# Antibody changes at a helical site on a DUF1858 domain-containing protein

A glutamate on one of the target's helices stood out in the starting model, where neighboring antibody side chains and backbone converged on it. The target was a DUF1858 domain-containing protein, possibly a single domain of it, and the binder was an antibody Fv with a heavy chain (HC) and a light chain (LC). All structures, and all verdicts on whether binding rose, fell or held, were computed rather than measured.

Target sequence: MIKITSETKLSDILKEYPWLKDELVKISPKFKMLKTPIAKVMMRKVDISKMSKISEIDVNTIITKLNELIESHNNEN

Starting design: VH: EVQLVESGGGLVQPGGSLRLSCAASGFTLSNFRIHWVRQAPGKGLEWVASISGDGGSTYYADSVKGRFTISADTSKNTAYLQMNSLRAEDTAVYYCARGPANYNPEALFAYWGQGTLVTVSS VL: DIQMTQSPSSLSASVGDRVTITCRASQSISKALAWYQQKPGKAPKLLIYSASWLRSGVPSRFSGSRSGTDFTLTISSLQPEDFATYYCQQYSSTPYTFGEGTKVEIK

Backbone model:
């Protein structure tokens, strides 16, 4: 399980957990654009801090939800 | 699967000592903060102490400062609570708990062990 | 220290009822508020974090809200398995503190 901080790139998270791109809308509907293949190529520099600015959700809440989704998925599989 | 298993509870006289263990599995201890939370019989929850997984940062509740020492052994993936100078009011079930990763929130308790009972009685 | 004042201390309700439990922080904790459910003989279970964020796997009948330093846990339609004691907890600063608990009993 990778360590996720405010500086972790979304592309690194999705490389490790590719299924997670379909779950990003559970955090915020504003992340819907990040799951498209074309937008994600342009957004390789997106980190958790930028996701926080996009969604207006604090970094700690985003990281908590991401880790929860990852751990929940691993328990089911 | 994330699991925490406490051990080392028991009956002890006032002024005595016990060491509790919190064996972690399903995650690497050094990446997370571990907390001890206690609950006296029939009472509410009280946070006791926390340690960063690398052992570098510790915090204690005032009620236990100077008497309890929290530690971690990353080679055994285990945290410990050394309890000295025990008092009757320390009687409780002691839980260890882990939050989401050690970057945040430090005291959000997503995973708990089953607890171990410490009884301090003369 | 941040005091968490939780009310009521106990309540009785019927299956299907809407249940509301409140918690007030003695000073600002922003959104750093969690809700736990505890059944007898078991460890607490995290339900809600960041005041209103439902943990994965928790039934959607549970919700949380915040107005300033006042926080609310709501169970929209009480089920038999919801018989438990509920605790709020602030995680803004040490010492981390819990409310005194609310025992929910099924009529």
């Amino acid at each position: 399980m990778i360590k996720i901080t405010s500086e972790t790139k979304l592309s690194d998270i999705l490389k490790e957990y590719p299924w997670l791109k379909d779950e990003l809308v559970k955090i915020s509907p504003k992340f819907k654009m990040l799951k498209t293949p074309i937008a994600k190529v342009m957004m390789r520099k997106v980190d958790i801090s930028k996701m926080s600015k996009i969604s207006e959700i604090d970094v700690n809440t985003i990281i908590t939800k991401l880790n929860e989704l990852i751990e929940s998925h691993n328990n089911e599989n | 699967e994330v699991q925490l298993v406490e051990s080392g509870g028991g009956l002890v006289q006032p002024g005595g000592s016990l060491r509790l263990s919190c064996a972690a599995s399903g995650f690497t201890l050094s990446n997370f903060r571990i907390h001890w939370v206690r609950q006296a019989p029939g009472k509410g929850l009280e946070w006791v102490a926390s340690i960063s997984g690398d052992g570098g940062s510790t915090y204690y509740a005032d009620s236990v400062k100077g008497r309890f020492t929290i530690s971690a052994d990353t080679s055994k993936n285990t945290a410990y609570l050394q309890m000295n100078s025990l008092r009757a009011e320390d009687t409780a079930v002691y839980y260890c708990a882990r939050g989401p990763a050690n970057y945040n929130p430090e005291a959000l308790f997503a995973y708990w062990g089953q607890g171990t009972l410490v009884t301090v009685s003369s | 220290d941040i005091q968490m004042t939780q009310s009521p201390s106990s309540l009785s309700a019927s299956v299907g009822d809407r249940v509301t439990i409140t918690c007030r922080a003695s000073q600002s904790i922003s959104k750093a508020l969690a809700w736990y459910q505890q059944k007898p003989g078991k460890a607490p279970k995290l339900l809600i974090y960041s005041a209103s964020w439902l943990r994965s796997g928790v039934p959607s009948r549970f919700s949380g809200s915040r107005s300033g330093t006042d926080f609310t846990l709501t169970i929209s339609s009480l089920q038999p398995e919801d018989f438990a004691t509920y605790y709020c907890q602030q995680y803004s600063s040490t010492p981390y503190t819990f409310g005194e608990g609310t025992k929910v009993e099924i009529k």

Numbering runs sequentially along each chain, and residues without an HC or LC label belong to the target. The glutamate was Glu68, contacted by LC Tyr49, Arg55 and Ser56. Nearby, HC Arg98 formed a salt bridge with Glu71. Each candidate was built from the working design, the best so far, and compared with it.

## LC tryptophan 53 to methionine

LC Trp53, in CDR-L2, lay against Ile27, Ile57, Thr61 and Lys65. With methionine in its place, recognition of the target was predicted to deteriorate sharply, and the change was dropped. No reliable pose emerged. A flexible, narrower side chain probably could not cover this largely nonpolar patch as the indole had.

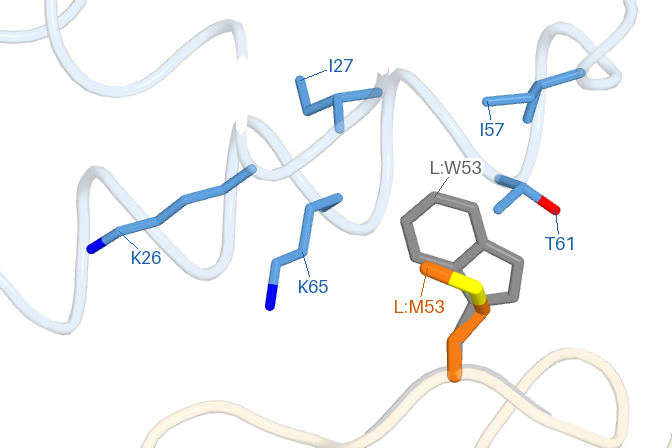
LC tryptophan 53 to methionine, overlaid on the earlier pose near Ile27, Ile57, Thr61 and Lys65, with the old side chain gray, the new one orange and target residues blue. In every panel, a dashed line is a polar contact in that particular model; the discussion ignores those that don't recur across predictions.

## HC proline 100 to phenylalanine

HC Pro100, in CDR-H3, only grazed Thr64. Phenylalanine was expected to strengthen binding, and this candidate became the working design. The ring rested on Thr64, Asn67 and Glu68, although LC Ser56 stopped packing against Glu68. The gain likely came from covering helix surface beyond proline's reach.

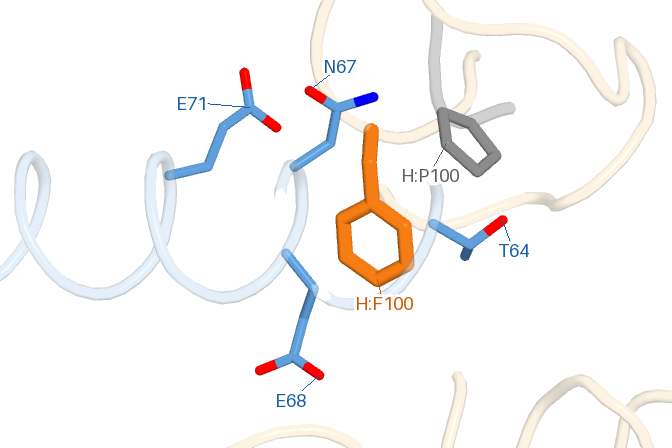
HC proline 100 to phenylalanine, with Thr64, Asn67, Glu68 and Glu71.

## HC phenylalanine 100 to arginine and HC asparagine 102 to tyrosine

This candidate replaced HC Phe100, which covered Thr64, Asn67 and Glu68, and HC Asn102, which skimmed Lys3. Benchmarked against the working design, it ranked lower for predicted binding and was discarded. HC Arg100 hydrogen-bonded to Thr64, and HC Tyr102 leaned on Lys3. Losing the ring at HC 100 was a plausible cause, but the changes were not separated.

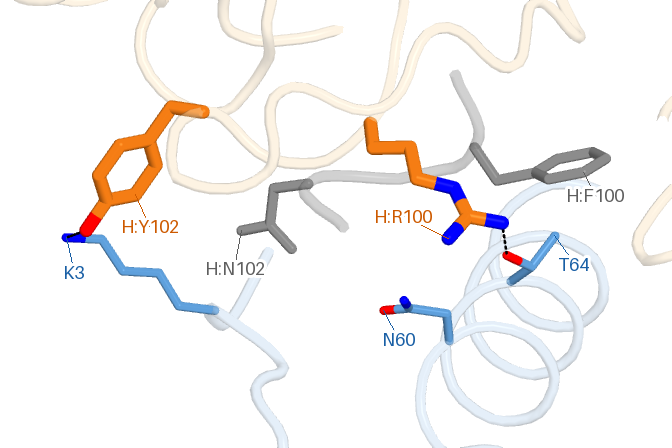
HC phenylalanine 100 to arginine and HC asparagine 102 to tyrosine near Lys3, Asn60 and Thr64, with the old binder overlaid on the new pose.

## LC serine 56 to tryptophan

LC Ser56 hydrogen-bonded to Glu68 through both backbone and side chain. The computed outcome for tryptophan was essentially flat, so serine stayed. Tryptophan kept the backbone bond and lay against Glu68, Ser72 and Glu76. The added surface may simply have offset the lost hydroxyl bond.

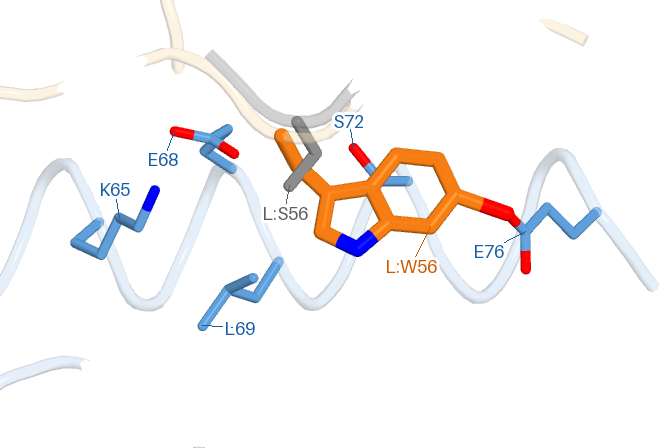
LC serine 56 to tryptophan, with Lys65, Glu68, Ser72 and Glu76.

## LC serine 50 to lysine

LC Ser50 sat against Thr61 and hydrogen-bonded to it. With lysine there, recognition was predicted to fall steeply, and serine was retained. The complex could not be modelled with confidence. A long, charged side chain probably did not fit so close to the helix, even with Asp58 nearby.

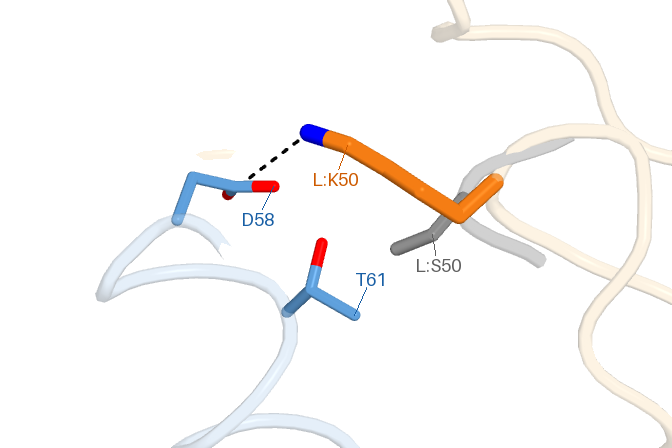
LC serine 50 to lysine, with Asp58 and Thr61.

## LC tyrosine 49 to glutamate and LC tryptophan 53 to valine

The framework residue LC Tyr49 covered Thr64, Lys65 and Glu68 and hydrogen-bonded to the last, while LC Trp53 covered the Ile27 and Ile57 patch. Changing both was expected to weaken binding greatly, and neither change was kept. No dependable pose was found. Valine's small size and a negative charge beside Glu68 could each have been responsible.

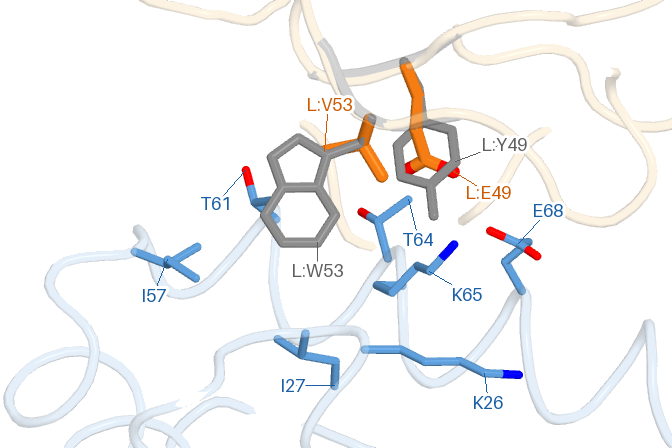
LC tyrosine 49 to glutamate and LC tryptophan 53 to valine, overlaid on the earlier pose near Ile27, Ile57, Thr64, Lys65 and Glu68.

## HC asparagine 104 to tyrosine

HC Asn104, in CDR-H3, made only glancing contact with Asn60. The tyrosine candidate ranked above the working design for predicted binding and replaced it. HC Tyr104 packed against Asn60 and Ile63, hydrogen-bonded to Asn60 and bonded through its backbone to Asn67. HC Asn102 also engaged Met1 and Asn67, and LC Lys31 formed a salt bridge with Asp58. The ring probably helped seat the loop along the helix.

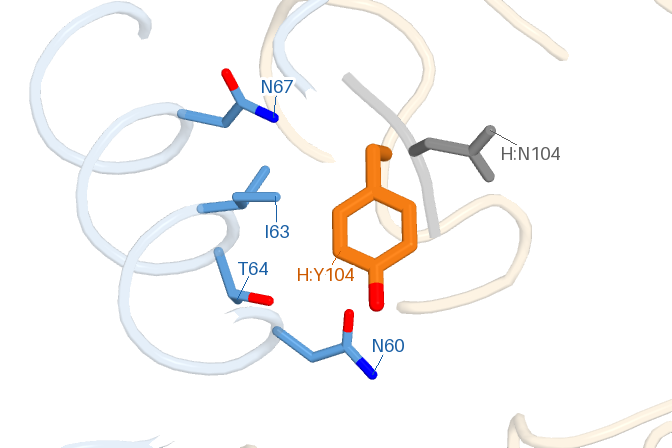
HC asparagine 104 to tyrosine near Asn60, Ile63, Thr64 and Asn67, with the old binder overlaid on the new pose.

## HC alanine 101 to tyrosine and HC tyrosine 104 to phenylalanine

HC Ala101 touched Ile70 and Glu71, with backbone bonds to Asn67 and Glu71, and HC Tyr104 engaged Asn60, Ile63 and Asn67. The computed effect of changing both was negative for binding, and the pair was set aside. HC Tyr101 added contact with Met1 and hydrogen bonds to Tyr17 and the Ile2 backbone. HC Phe104 kept its packing but lost the bond to Asn60, and HC Asn102 lost its bond to Asn67. With gains and losses mixed, the contacts did not clearly explain the decline.

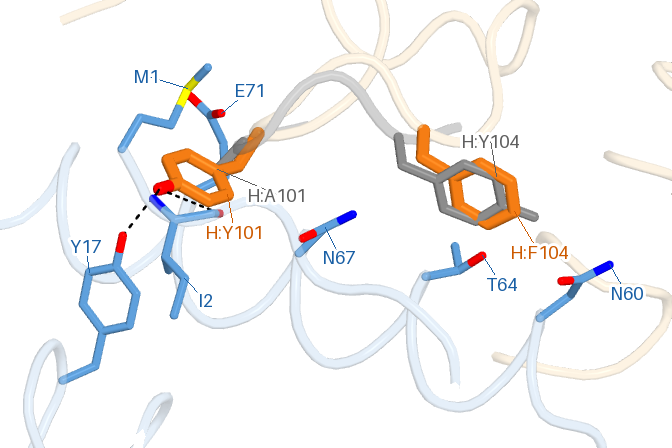
HC alanine 101 to tyrosine and HC tyrosine 104 to phenylalanine, with Met1, Ile2, Tyr17, Asn60, Asn67 and Glu71.

## HC leucine 108 to valine

HC Leu108, in CDR-H3, brushed Thr64. With valine substituted, recognition was predicted to deteriorate markedly, and leucine stayed. Valine made no stable target contact, HC Asn102 left Met1, and HC Tyr103 met Lys3. These small shifts did not account for so large a loss, which may have reflected leucine's support of the loop's shape.

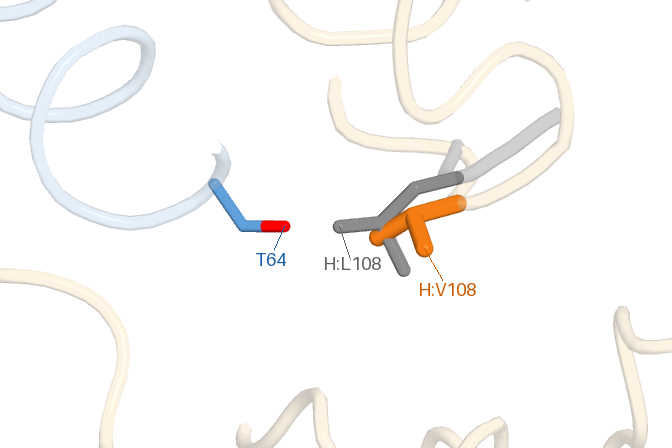
HC leucine 108 to valine, with Thr64.

## HC phenylalanine 100 to histidine and HC asparagine 102 to alanine

HC Phe100 now spanned Thr64, Asn67, Glu68 and Glu71, while HC Asn102 touched Met1 and hydrogen-bonded to Asn67. The paired change was expected to weaken binding substantially and was not adopted. Histidine reached only Asn67 and Glu68, alanine made no lasting contact, and HC Tyr104 lost its hydrogen bonds. The smaller side chains together appeared to loosen the loop's hold.

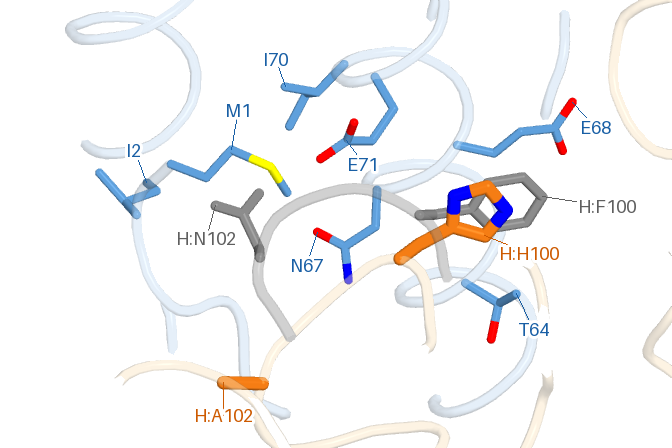
HC phenylalanine 100 to histidine and HC asparagine 102 to alanine, with Met1, Thr64, Asn67, Glu68 and Glu71.

## HC tyrosine 104 to aspartate

HC Tyr104 covered Asn60 and Ile63 and bonded to Asn60 and Asn67. Against the working design, the aspartate candidate ranked lower for predicted binding, so tyrosine remained. Aspartate had no persistent target contact, and HC Asn102 disengaged from Met1 and Asn67. A short, charged group was probably a poor match for the surface around Ile63.

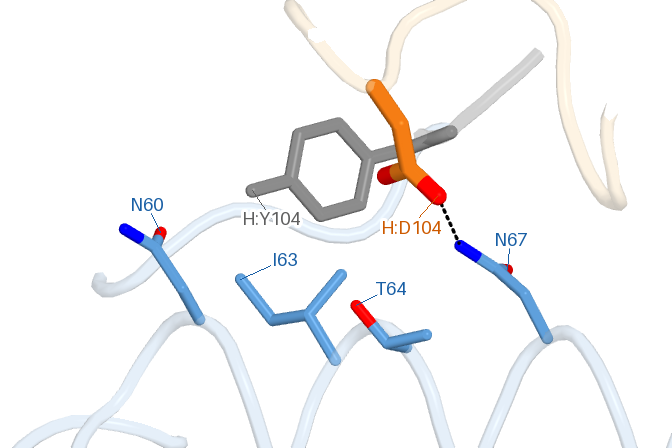
HC tyrosine 104 to aspartate, with Asn60, Ile63, Thr64 and Asn67.

## LC tyrosine 49 to arginine and LC arginine 55 to threonine

LC Tyr49 lay across Thr64, Lys65 and Glu68, whereas LC Arg55 by now only skirted Glu68. The computed outcome of changing both was strongly negative, and the working design stood. No credible pose was obtained. Although arginine could in principle pair with Glu68, it may not have replaced the ring's packing. The contribution of LC Thr55 was unresolved.

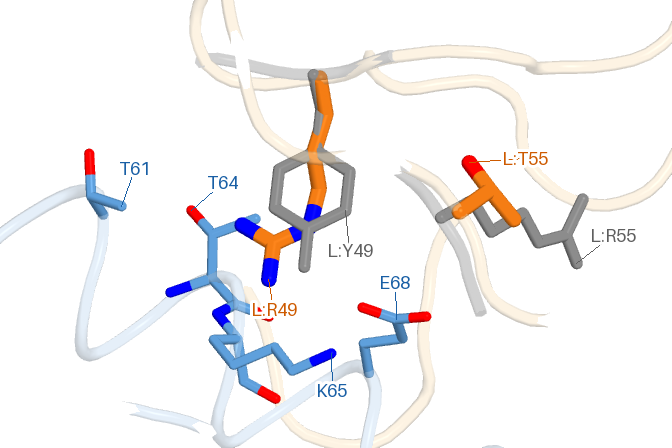
LC tyrosine 49 to arginine and LC arginine 55 to threonine, overlaid on the earlier pose near Thr61, Thr64, Lys65 and Glu68.

## HC tyrosine 104 to glycine and LC lysine 31 to tyrosine

HC Tyr104 engaged Asn60, Ile63 and Asn67, and LC Lys31, in CDR-L1, paired with Asp58. With both changed, recognition was predicted to drop sharply, and the candidate was discarded. Neither new residue held a target contact, and HC Phe100 and HC Ala101 withdrew from Glu71. Removing the ring likely contributed, as with aspartate, although the lost salt bridge could also have mattered.

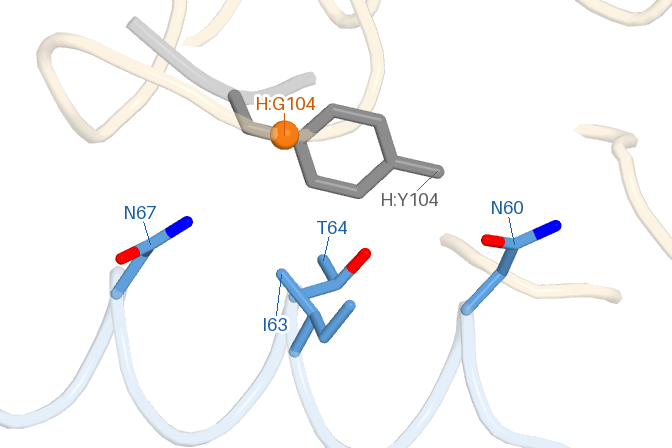
HC tyrosine 104 to glycine, with Asn60, Ile63, Thr64 and Asn67.

## HC asparagine 102 to tyrosine and LC lysine 31 to asparagine

HC Asn102 contacted Met1 and Asn67, and LC Lys31 formed its salt bridge with Asp58. Together, the changes were expected to strengthen binding, and both entered the working design. LC Asn31 hydrogen-bonded to Asp58, while HC Tyr102 scarcely reached Lys3. Its neighbor HC Tyr103 settled on Lys3 and Ile4 and bonded to the Ile4 backbone, as HC Tyr104 gave up Ile63 and its bond to Asn60. The gain may have come from this loop rearrangement, but neither change could be credited alone.

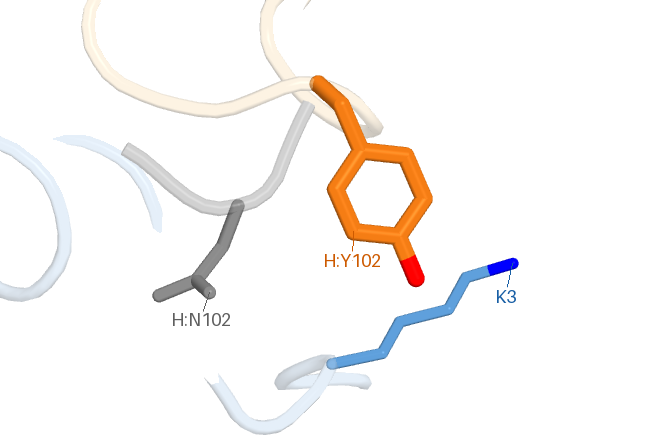
HC asparagine 102 to tyrosine near Lys3, with the old binder overlaid on the new pose.

## HC phenylalanine 100 to proline and LC alanine 32 to tyrosine

HC Phe100 rested on Thr64, Asn67 and Glu68, while LC Ala32, in CDR-L1, had no regular target contact. Benchmarked against the working design, this candidate ranked far lower for predicted binding and was dropped. LC Tyr32 hydrogen-bonded to Asn60, but proline reached only Thr64, and HC Tyr103 lost Ile4 and Asn67. The earlier comparison of proline with phenylalanine implicated the lost ring, without clearing LC Tyr32.

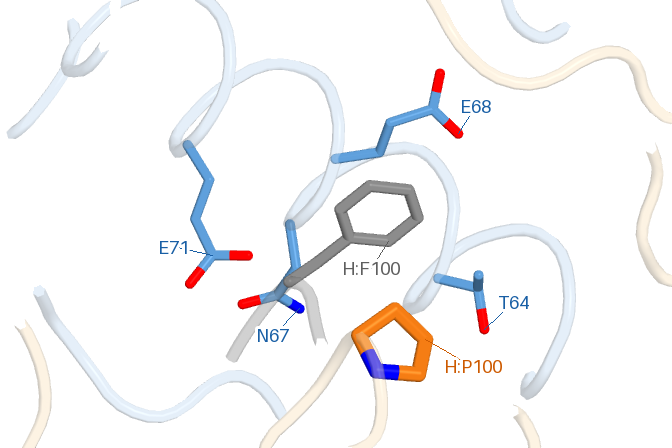
HC phenylalanine 100 to proline, with Thr64, Asn67, Glu68 and Glu71.

## Final design

The best design carried HC proline 100 to phenylalanine, HC asparagine 102 to tyrosine, HC asparagine 104 to tyrosine and LC lysine 31 to asparagine. It ranked far above the start for predicted binding, with a confidently modelled interface.

Final sequence: VH: EVQLVESGGGLVQPGGSLRLSCAASGFTLSNFRIHWVRQAPGKGLEWVASISGDGGSTYYADSVKGRFTISADTSKNTAYLQMNSLRAEDTAVYYCARGFAYYYPEALFAYWGQGTLVTVSS VL: DIQMTQSPSSLSASVGDRVTITCRASQSISNALAWYQQKPGKAPKLLIYSASWLRSGVPSRFSGSRSGTDFTLTISSLQPEDFATYYCQQYSSTPYTFGEGTKVEIK

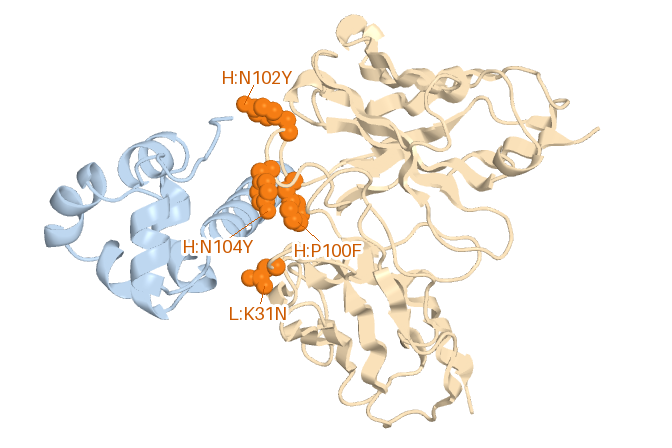
The final complex, with the target pale blue, the binder pale orange and side chains that differ from the start as orange spheres.

## What the predictions favored

The predictions favored aromatic cover along the helix from Asn60 to Glu71. The clearest cases were HC Phe100 over Thr64, Asn67 and Glu68, HC Tyr104 beside Asn60, and LC Trp53 on the Ile27 and Ile57 patch. LC Tyr49 also appeared important, although it was never changed alone. HC Tyr103 extended the interface to Lys3 and Ile4.

Polar partners completed the modelled site: a small LC Ser50 at Thr61, the LC 56 backbone at Glu68 and LC Asn31 at Asp58. HC Arg98 and HC Tyr111, both left untested, held Glu71. LC 56 tolerated either serine or tryptophan.

The predictions argued against trading the interface rings for smaller or charged side chains, placing lysine at LC 50, or shortening HC Leu108 despite its marginal target contact. Added contacts alone did not ensure better predicted binding.